Shaping a nanobody to a VRR-NUC domain containing protein

How can a small binder hold a surface where helices give way to loops, and aromatic and greasy side chains lie among polar groups? Covering the nonpolar parts releases water, but any polar group buried along the way needs a new partner. That is the problem at this site on a VRR-NUC domain containing protein, and our binder is a nanobody.

Target sequence: MATLTDVVPTEHFEQREFVKWFRQTYHGVRIFAVPNGGARSIATAARLKAEGVCSGVPDLFIPAWKLWVEMKRQKGGVVSAEQKDWIAYLESVGYKTMVCKGAEDAKNKIMNLQQTS

Starting nanobody: QVQLQESGGGLVQAGGSLRLSCVASGRTIRDDSVVWFRQAPGKERKFVAAILLSTTRYAESVKGRFTISRDNAKNTVHLQMNSLKPEDTAVYYCHSLDVRRPRAYWGKGTQVTVSS

Backbone model:
Amino acid sequence: MATLTDVVPTEHFEQREFVKWFRQTYHGVRIFAVPNGGARSIATAARLKAEGVCSGVPDLFIPAWKLWVEMKRQKGGVVSAEQKDWIAYLESVGYKTMVCKGAEDAKNKIMNLQQTS
Amino acid sequence: QVQLQESGGGLVQAGGSLRLSCVASGRTIRDDSVVWFRQAPGKERKFVAAILLSTTRYAESVKGRFTISRDNAKNTVHLQMNSLKPEDTAVYYCHSLDVRRPRAYWGKGTQVTVSS
């Protein structure tokens, strides 16, 4: 049985820590979140869908780098079928994507961005 | 071939100063985000200071003691480190990132050792 100290941080916590670090480290590069998900009434969900909200859009976008970031918990995070579909589409039209298992994974991926041929 | 070369590290007594330089070749880094990171033995690399154009940012632990600057004519970024403490002991890495086409470049690092 896991103790309270063994609780895996939420996606919200990981995303918040990553955004704070990103804005400090690359303070001239803009990053913003697409507010996805959360429990909603049927009426609220229908209204947001009519306004253009789509399930599966990655959590964060960095416009200058054409880079979408999907944040997951360190453990137990699952990339949904909708998320996989959005990722494939975004890459097909020229964006880059990454799926990160927690803030430390995201930081490492960002710090090690390399040009491939 | 893009290269970043750090220099200016060494052994210094607590309270002393060092000036690190990061010289780039193979590309102009004037418009890059240039960041100093440091890594103590057994620890993760940690943010120290960043410069993009004229805007600077510092880790809280170094504010008021360290100053990042650039000399665009020499394609160089400096880190002036004053009032050094033993906890500043680390390998210091220069990191440059093209903010428009995210290509990350790293130097090989320079050792800074602050004795008590």
């Amino acid at each position: 049985m896991a103790t309270l100290t063994d609780v895996v941080p939420t996606e919200h916590f990981e995303q918040r820590e990553f955004v704070k670090w990103f804005r400090q480290t690359y303070h001239g590069v803009r990053i913003f979140a697409v507010p996805n998900g959360g429990a909603r009434s049927i009426a609220t969900a229908a209204r947001l869908k009519a306004e253009g909200v789509c399930s599966g859009v990655p959590d964060l976008f960095i416009p200058a780098w054409k880079l979408w970031v999907e944040m997951k918990r360190q453990k137990g995070g699952v990339v949904s079928a909708e998320q996989k579909d959005w990722i494939a589409y975004l890459e097909s039209v020229g964006y880059k994507t990454m799926v990160c298992k927690g803030a430390e994974d995201a930081k490492n991926k960002i710090m090690n961005l390399q040009q491939t041929s | 071939q893009v290269q970043l070369q750090e220099s200016g590290g060494g052994l210094v007594q607590a309270g002393g100063s060092l000036r690190l330089s990061c010289v780039a070749s193979g590309r102009t880094i004037r418009d890059d985000s240039v960041v100093w990171f440091r890594q103590a033995p057994g620890k993760e690399r940690k943010f120290v200071a960043a410069i993009l154009l004229s805007t600077t940012r510092y880790a809280e632990s170094v504010k008021g003691r360290f100053t990042i600057s650039r000399d665009n004519a020499k394609n160089t970024v400096h880190l002036q480190m004053n009032s050094l403490k033993p906890e500043d002991t680390a390998v210091y890495y220069c990191h440059s990132l093209d903010v428009r086409r995210p290509r990350a470049y790293w130097g090989k690092g320079t050792q800074v050792t602050v004795s008590s």

The structures and binding outcomes here are computational estimates, and none has been measured. Numbering runs sequentially along each chain, with no antibody scheme. Every substitution is in the binder, and each mutant is built on and compared with the reference, the best design so far.

We begin in CDR2, where I51 only grazes the target's H27. Is I51Q worth making?

Prediction: Probably not; binding is predicted to fall sharply. The mutant finds no reliable placement on the target. So faint a contact hardly explains this, and isoleucine may instead support the nanobody's own fold.

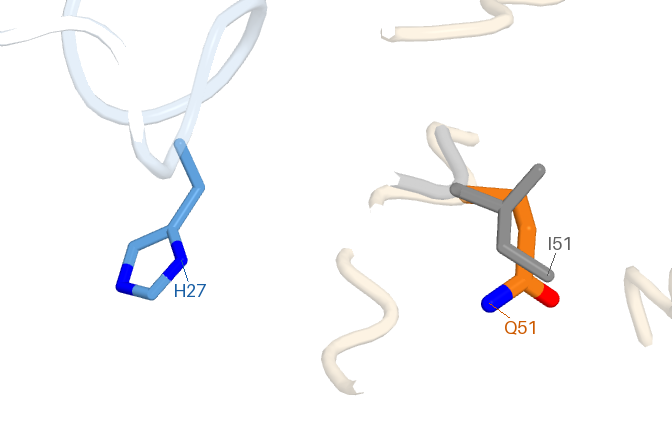
I51Q near the target's H27, with the old side chain gray, the new one orange and target residues blue. Here and below, any dashes link polar atoms that lie close in one sampled model; some don't hold up in repeat predictions, and the text doesn't count them.

In CDR3, P102 rests against the target's W65. Should P102I go into an affinity-maturation round?

Prediction: No; it is expected to undermine binding severely, and the modelled complex becomes uncertain. Isoleucine is nonpolar too, so what matters may be proline's compact ring or its restraint of the backbone.

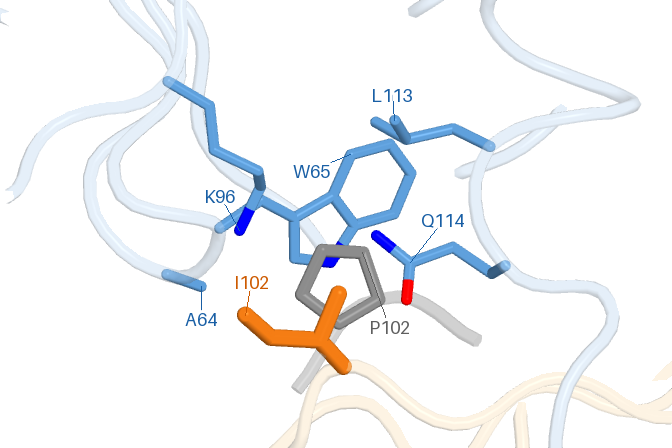
P102I with the target's A64, W65, K96, L113 and Q114.

R57, in CDR2, lies against the target's H27. Does R57Y make the association less stable?

Prediction: Yes, the computed association is far less stable, with no dependable arrangement. Tyrosine can stack with histidine in principle, but its broad, rigid ring may not fit here.

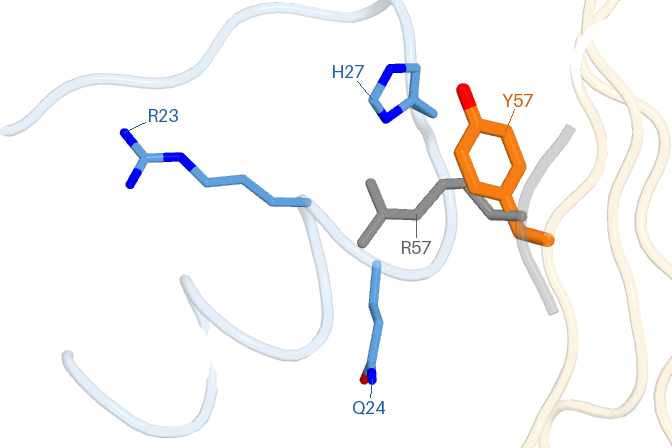
R57Y with the target's R23, Q24 and H27.

L97 of CDR3 touches the target's aromatic Y26 and W65. Is L97Y worthwhile?

Prediction: Probably not; a drop in binding is predicted, and the docking is in doubt. The space beside those rings plausibly suits leucine better than a longer side chain with a polar tip.

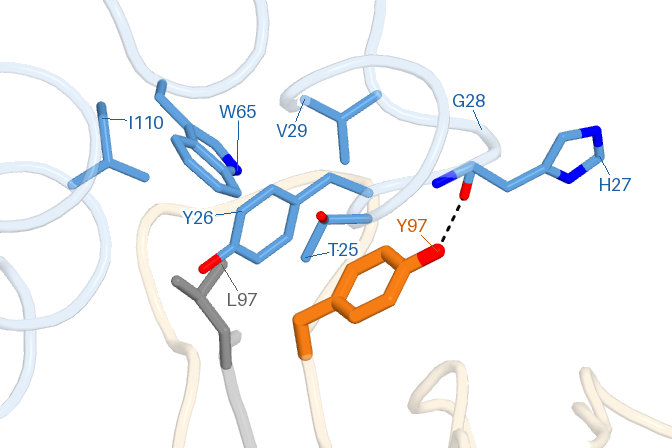
L97Y with the target's T25 to V29, W65 and I110.

L52, in CDR2, covers the target's G28. Does L52S belong in a maturation round?

Prediction: No; it seems to weaken predicted binding, and no clear binding mode emerges. Glycine leaves its backbone exposed, and small, polar serine probably shields this loop less well than leucine.

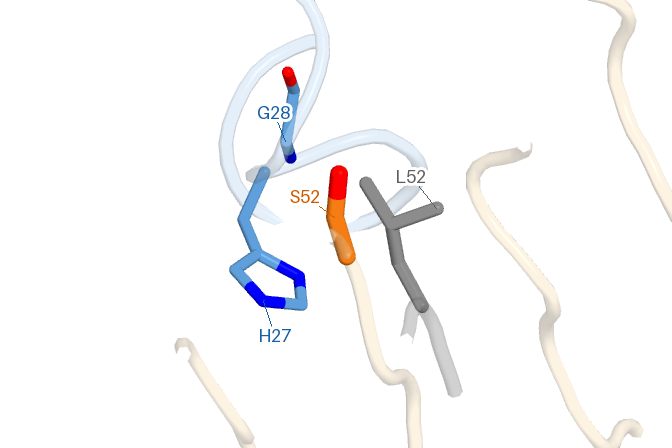
L52S beside the target's H27 and G28.

V35 of CDR1 sits against the target's T25. Would V35E destabilize the complex?

Prediction: Yes, the modelled complex is much less stable, and its geometry cannot be trusted. A likely cost is stripping water from a carboxylate in a space suited to valine.

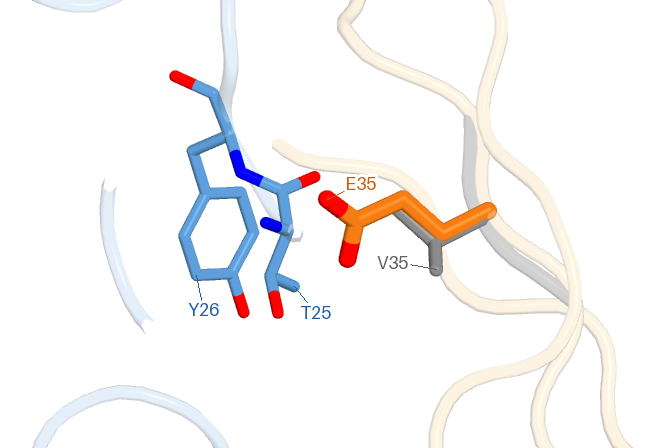
V35E laid onto the reference pose, with the target's T25 and Y26.

Now take V35I+L52V+T55P. V35 meets the target's T25 and L52 its G28, while T55 in CDR2 touches its H27 and makes a backbone hydrogen bond there. Is the set worth having?

Prediction: Probably not; a large loss of binding is predicted, without a convincing complex. Isoleucine adds bulk, valine shortens reach and proline constrains the loop, but we cannot separate their effects.

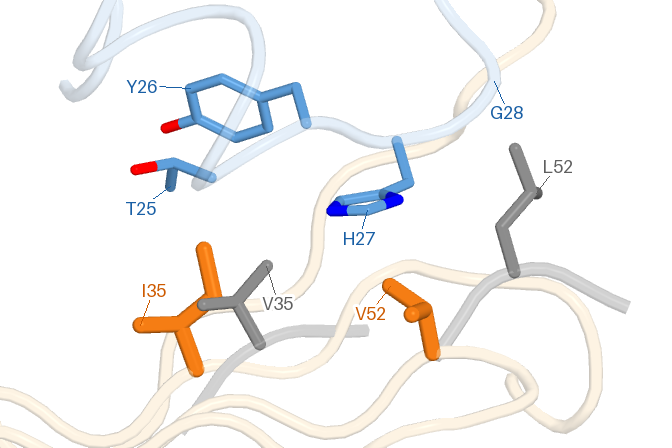
V35I and L52V with the target's T25, Y26, H27 and G28.

Return to L97 and its contacts with the target's Y26 and W65. Should L97D go forward for maturation?

Prediction: No; it is expected to damage binding badly, leaving the orientation unresolved. Aspartate brings charge to an aromatic patch. Since tyrosine also loses ground, this position seems to prefer a medium-sized, nonpolar side chain.

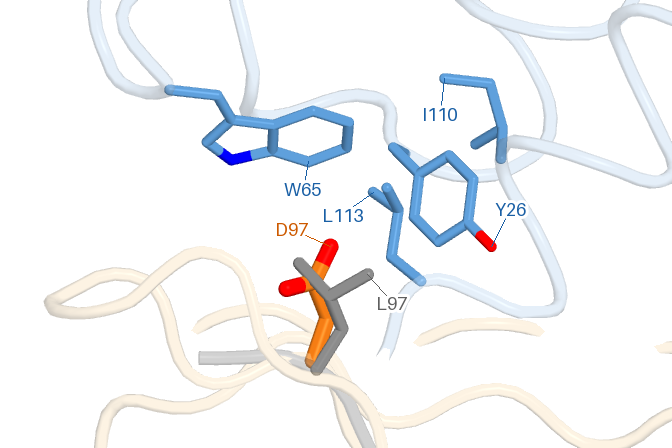
L97D laid onto the reference pose, with the target's Y26, W65, I110 and L113.

A104, in CDR3, forms backbone hydrogen bonds with the target's L113 and Q114. Does A104F loosen the association?

Prediction: No, the computed association becomes more stable. F104 lies against the target's W65, L113, Q114 and Q115, and a backbone hydrogen bond to Q115 replaces the earlier ones. The ring probably covers surface that alanine cannot reach.

The rest of the interface shifts too. F37 gains contact with the target's T25, R45 with its M111 and V99 with its G28, while V35 leaves T25, L52 leaves G28 and T55 loses its hydrogen bond. This mutant becomes the reference.

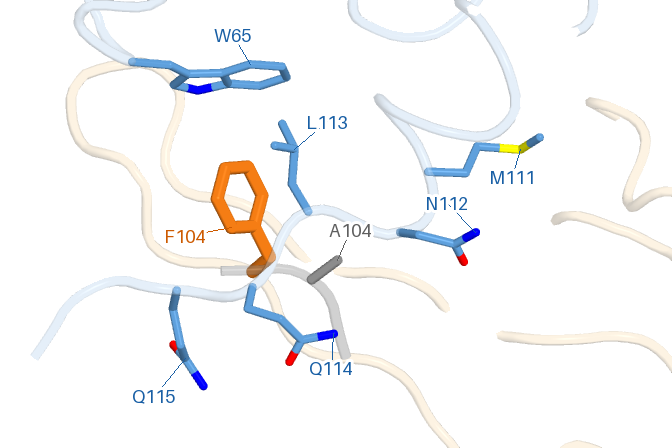
A104F with the target's W65 and M111 to Q115.

Consider H95L+R101W+Y105H, all in CDR3. H95 touches the target's Y26, R101 brushes its A64 and W65, and Y105 leans on its Q115. Is this combination worth making?

Prediction: Probably not; binding is predicted to fall steeply, and the placement is unreliable. Losing histidine's polar ring, adding a bulky indole or shrinking the tyrosine could each contribute.

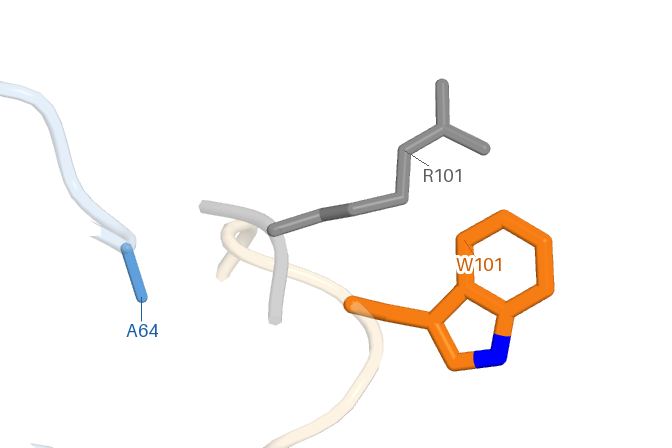
R101W beside the target's A64.

Next is R57P+R101V+F104L. R57 now both touches and hydrogen-bonds to the target's H27, R101 skims its A64 and W65, and F104 spans its W65 and L113 to Q115. Should these enter the maturation round?

Prediction: No; they seem to undermine predicted binding heavily, and no credible complex forms. Giving up the phenyl ring is a plausible cause, but so is proline in CDR2 or a branched residue at 101.

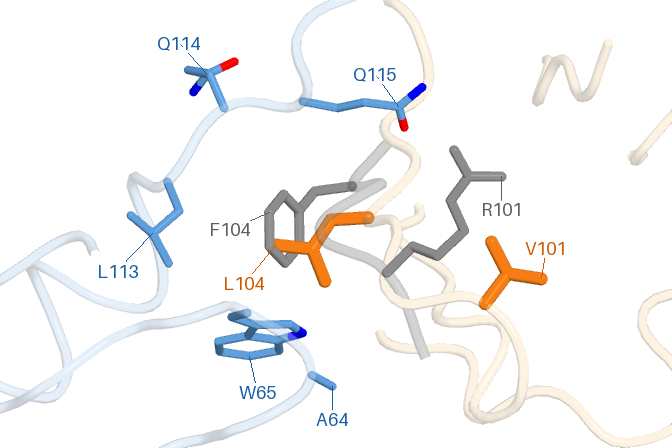
F104L and R101V with the target's A64, W65, L113, Q114 and Q115.

What about A59L+P102V+F104Y? A59 in CDR2 has no lasting target contact, P102 meets the target's W65, and F104 covers W65 and the stretch from L113 to Q115. Is the association less stable?

Prediction: Yes, far less stable in the model, with the pose in doubt. The loss of proline echoes P102I, though the larger residue at 59 or the added hydroxyl at 104 may also matter.

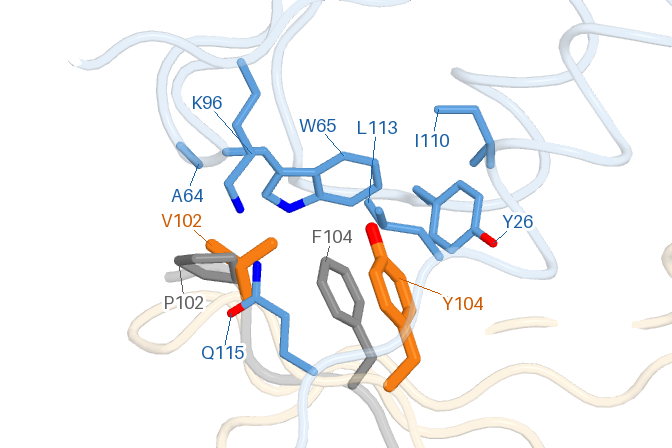
F104Y and P102V with the target's Y26, A64, W65, K96, I110, L113 and Q115.

S33, in CDR1, makes only glancing contact with the target's H27. Is S33T worth it?

Prediction: Probably, yes; a gain in binding is predicted. T33 hydrogen-bonds to the backbone of H27, perhaps because its added methyl helps orient the hydroxyl. V35 regains the target's T25, and the binder's E44 no longer sits near the like-charged E104 of the target, although Y105 loses its contact with Q115. The reference now carries S33T+A104F.

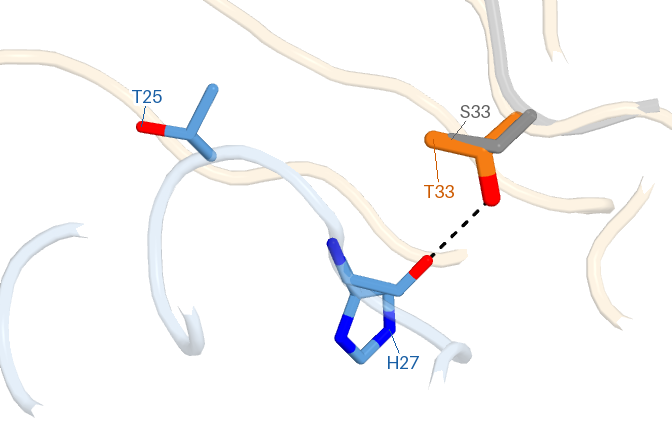
S33T with the target's T25 and H27.

Take V35N+A50I+R101Y. V35 lies against the target's T25, A50 in CDR2 just reaches its Q24 and T25, and R101 lightly touches its A64 and W65. Are these candidates for maturation?

Prediction: No; a severe loss of binding is expected, with no settled arrangement. A polar amide at 35 and extra bulk at 50 might both disturb the fit around T25, but neither is tested apart from the tyrosine.

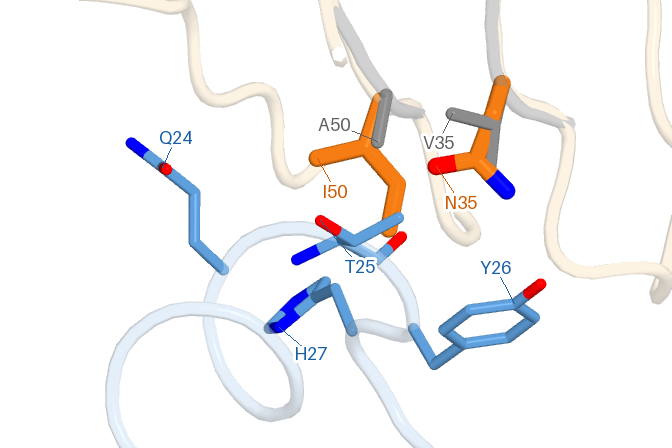
A50I and V35N laid onto the reference pose, with the target's Q24, T25, Y26 and H27.

T55 still rests on the target's H27. Does T55N make the complex less stable?

Prediction: No, computed stability is about the same. N55 keeps the contact and R57 gains a hydrogen bond to H27, without a net benefit. Either small polar residue seems adequate, and the reference keeps threonine.

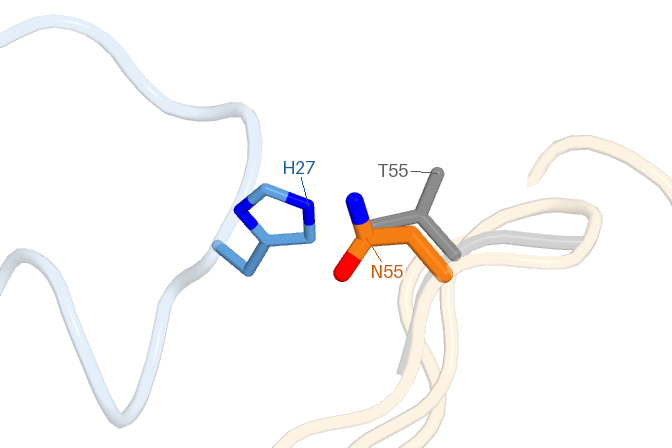
T55N beside the target's H27.

Consider L53K+R57N+V99T. In CDR2, L53 has no steady hold on the target and R57 only skirts its Q24 and H27, while V99 in CDR3 contacts its G28 and V29. Is this set worthwhile?

Prediction: Probably, yes; binding is predicted to improve. N57 hydrogen-bonds to the backbone of the target's Q24, T99 keeps valine's contacts, K53 still has no steady partner, and Y105 returns to the target's Q115. The short amide at 57 is an appealing explanation, but no mutant isolates it. All three substitutions are kept.

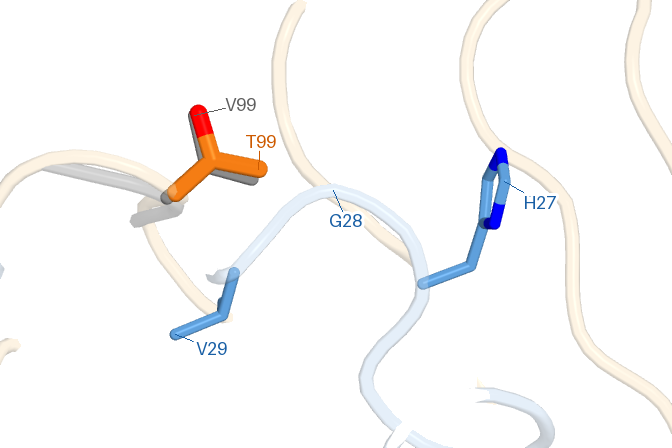
V99T with the target's H27, G28 and V29.

That makes S33T+L53K+R57N+V99T+A104F the best design overall. It is predicted to bind far better than the starting nanobody, with a confidently modelled interface.

Final nanobody: QVQLQESGGGLVQAGGSLRLSCVASGRTIRDDTVVWFRQAPGKERKFVAAILKSTTNYAESVKGRFTISRDNAKNTVHLQMNSLKPEDTAVYYCHSLDTRRPRFYWGKGTQVTVSS

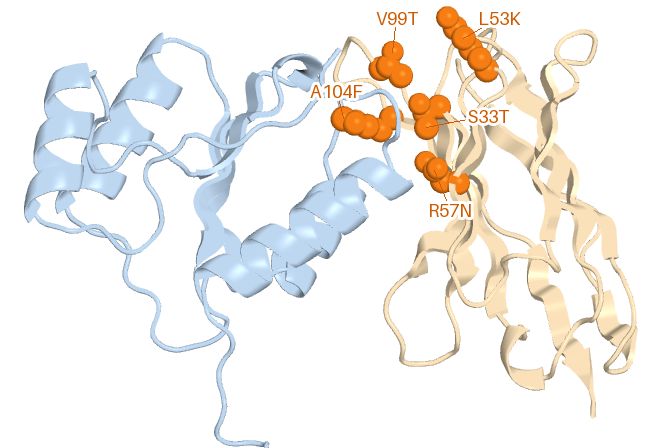
The whole final complex, with the target pale blue, the binder pale orange and side chains that differ from the start as orange spheres.

So what does this target want? Around its W65, L113 and Q115, the predictions favor phenylalanine at binder position 104, with proline at 102 and Y105 alongside. Over its Y26, they favor leucine at 97, next to the hydrogen-bonding H95. The framework contributes as well: F37, R45 and W106 meet the target's M111, and F47 covers its Q24 and T25.

Along the target's Q24 to V29, the predictions favor short polar side chains that reach the backbone, threonine at 33 and, less certainly, asparagine at 57. These work beside nonpolar V35 and L52, while position 55 accepts threonine or asparagine.

The predictions argue against acidic residues at 35 or 97, tyrosine at 57 or 97, serine at 52, glutamine at 51 and isoleucine at 102. Substitutions that fare poorly only in combination remain open questions individually.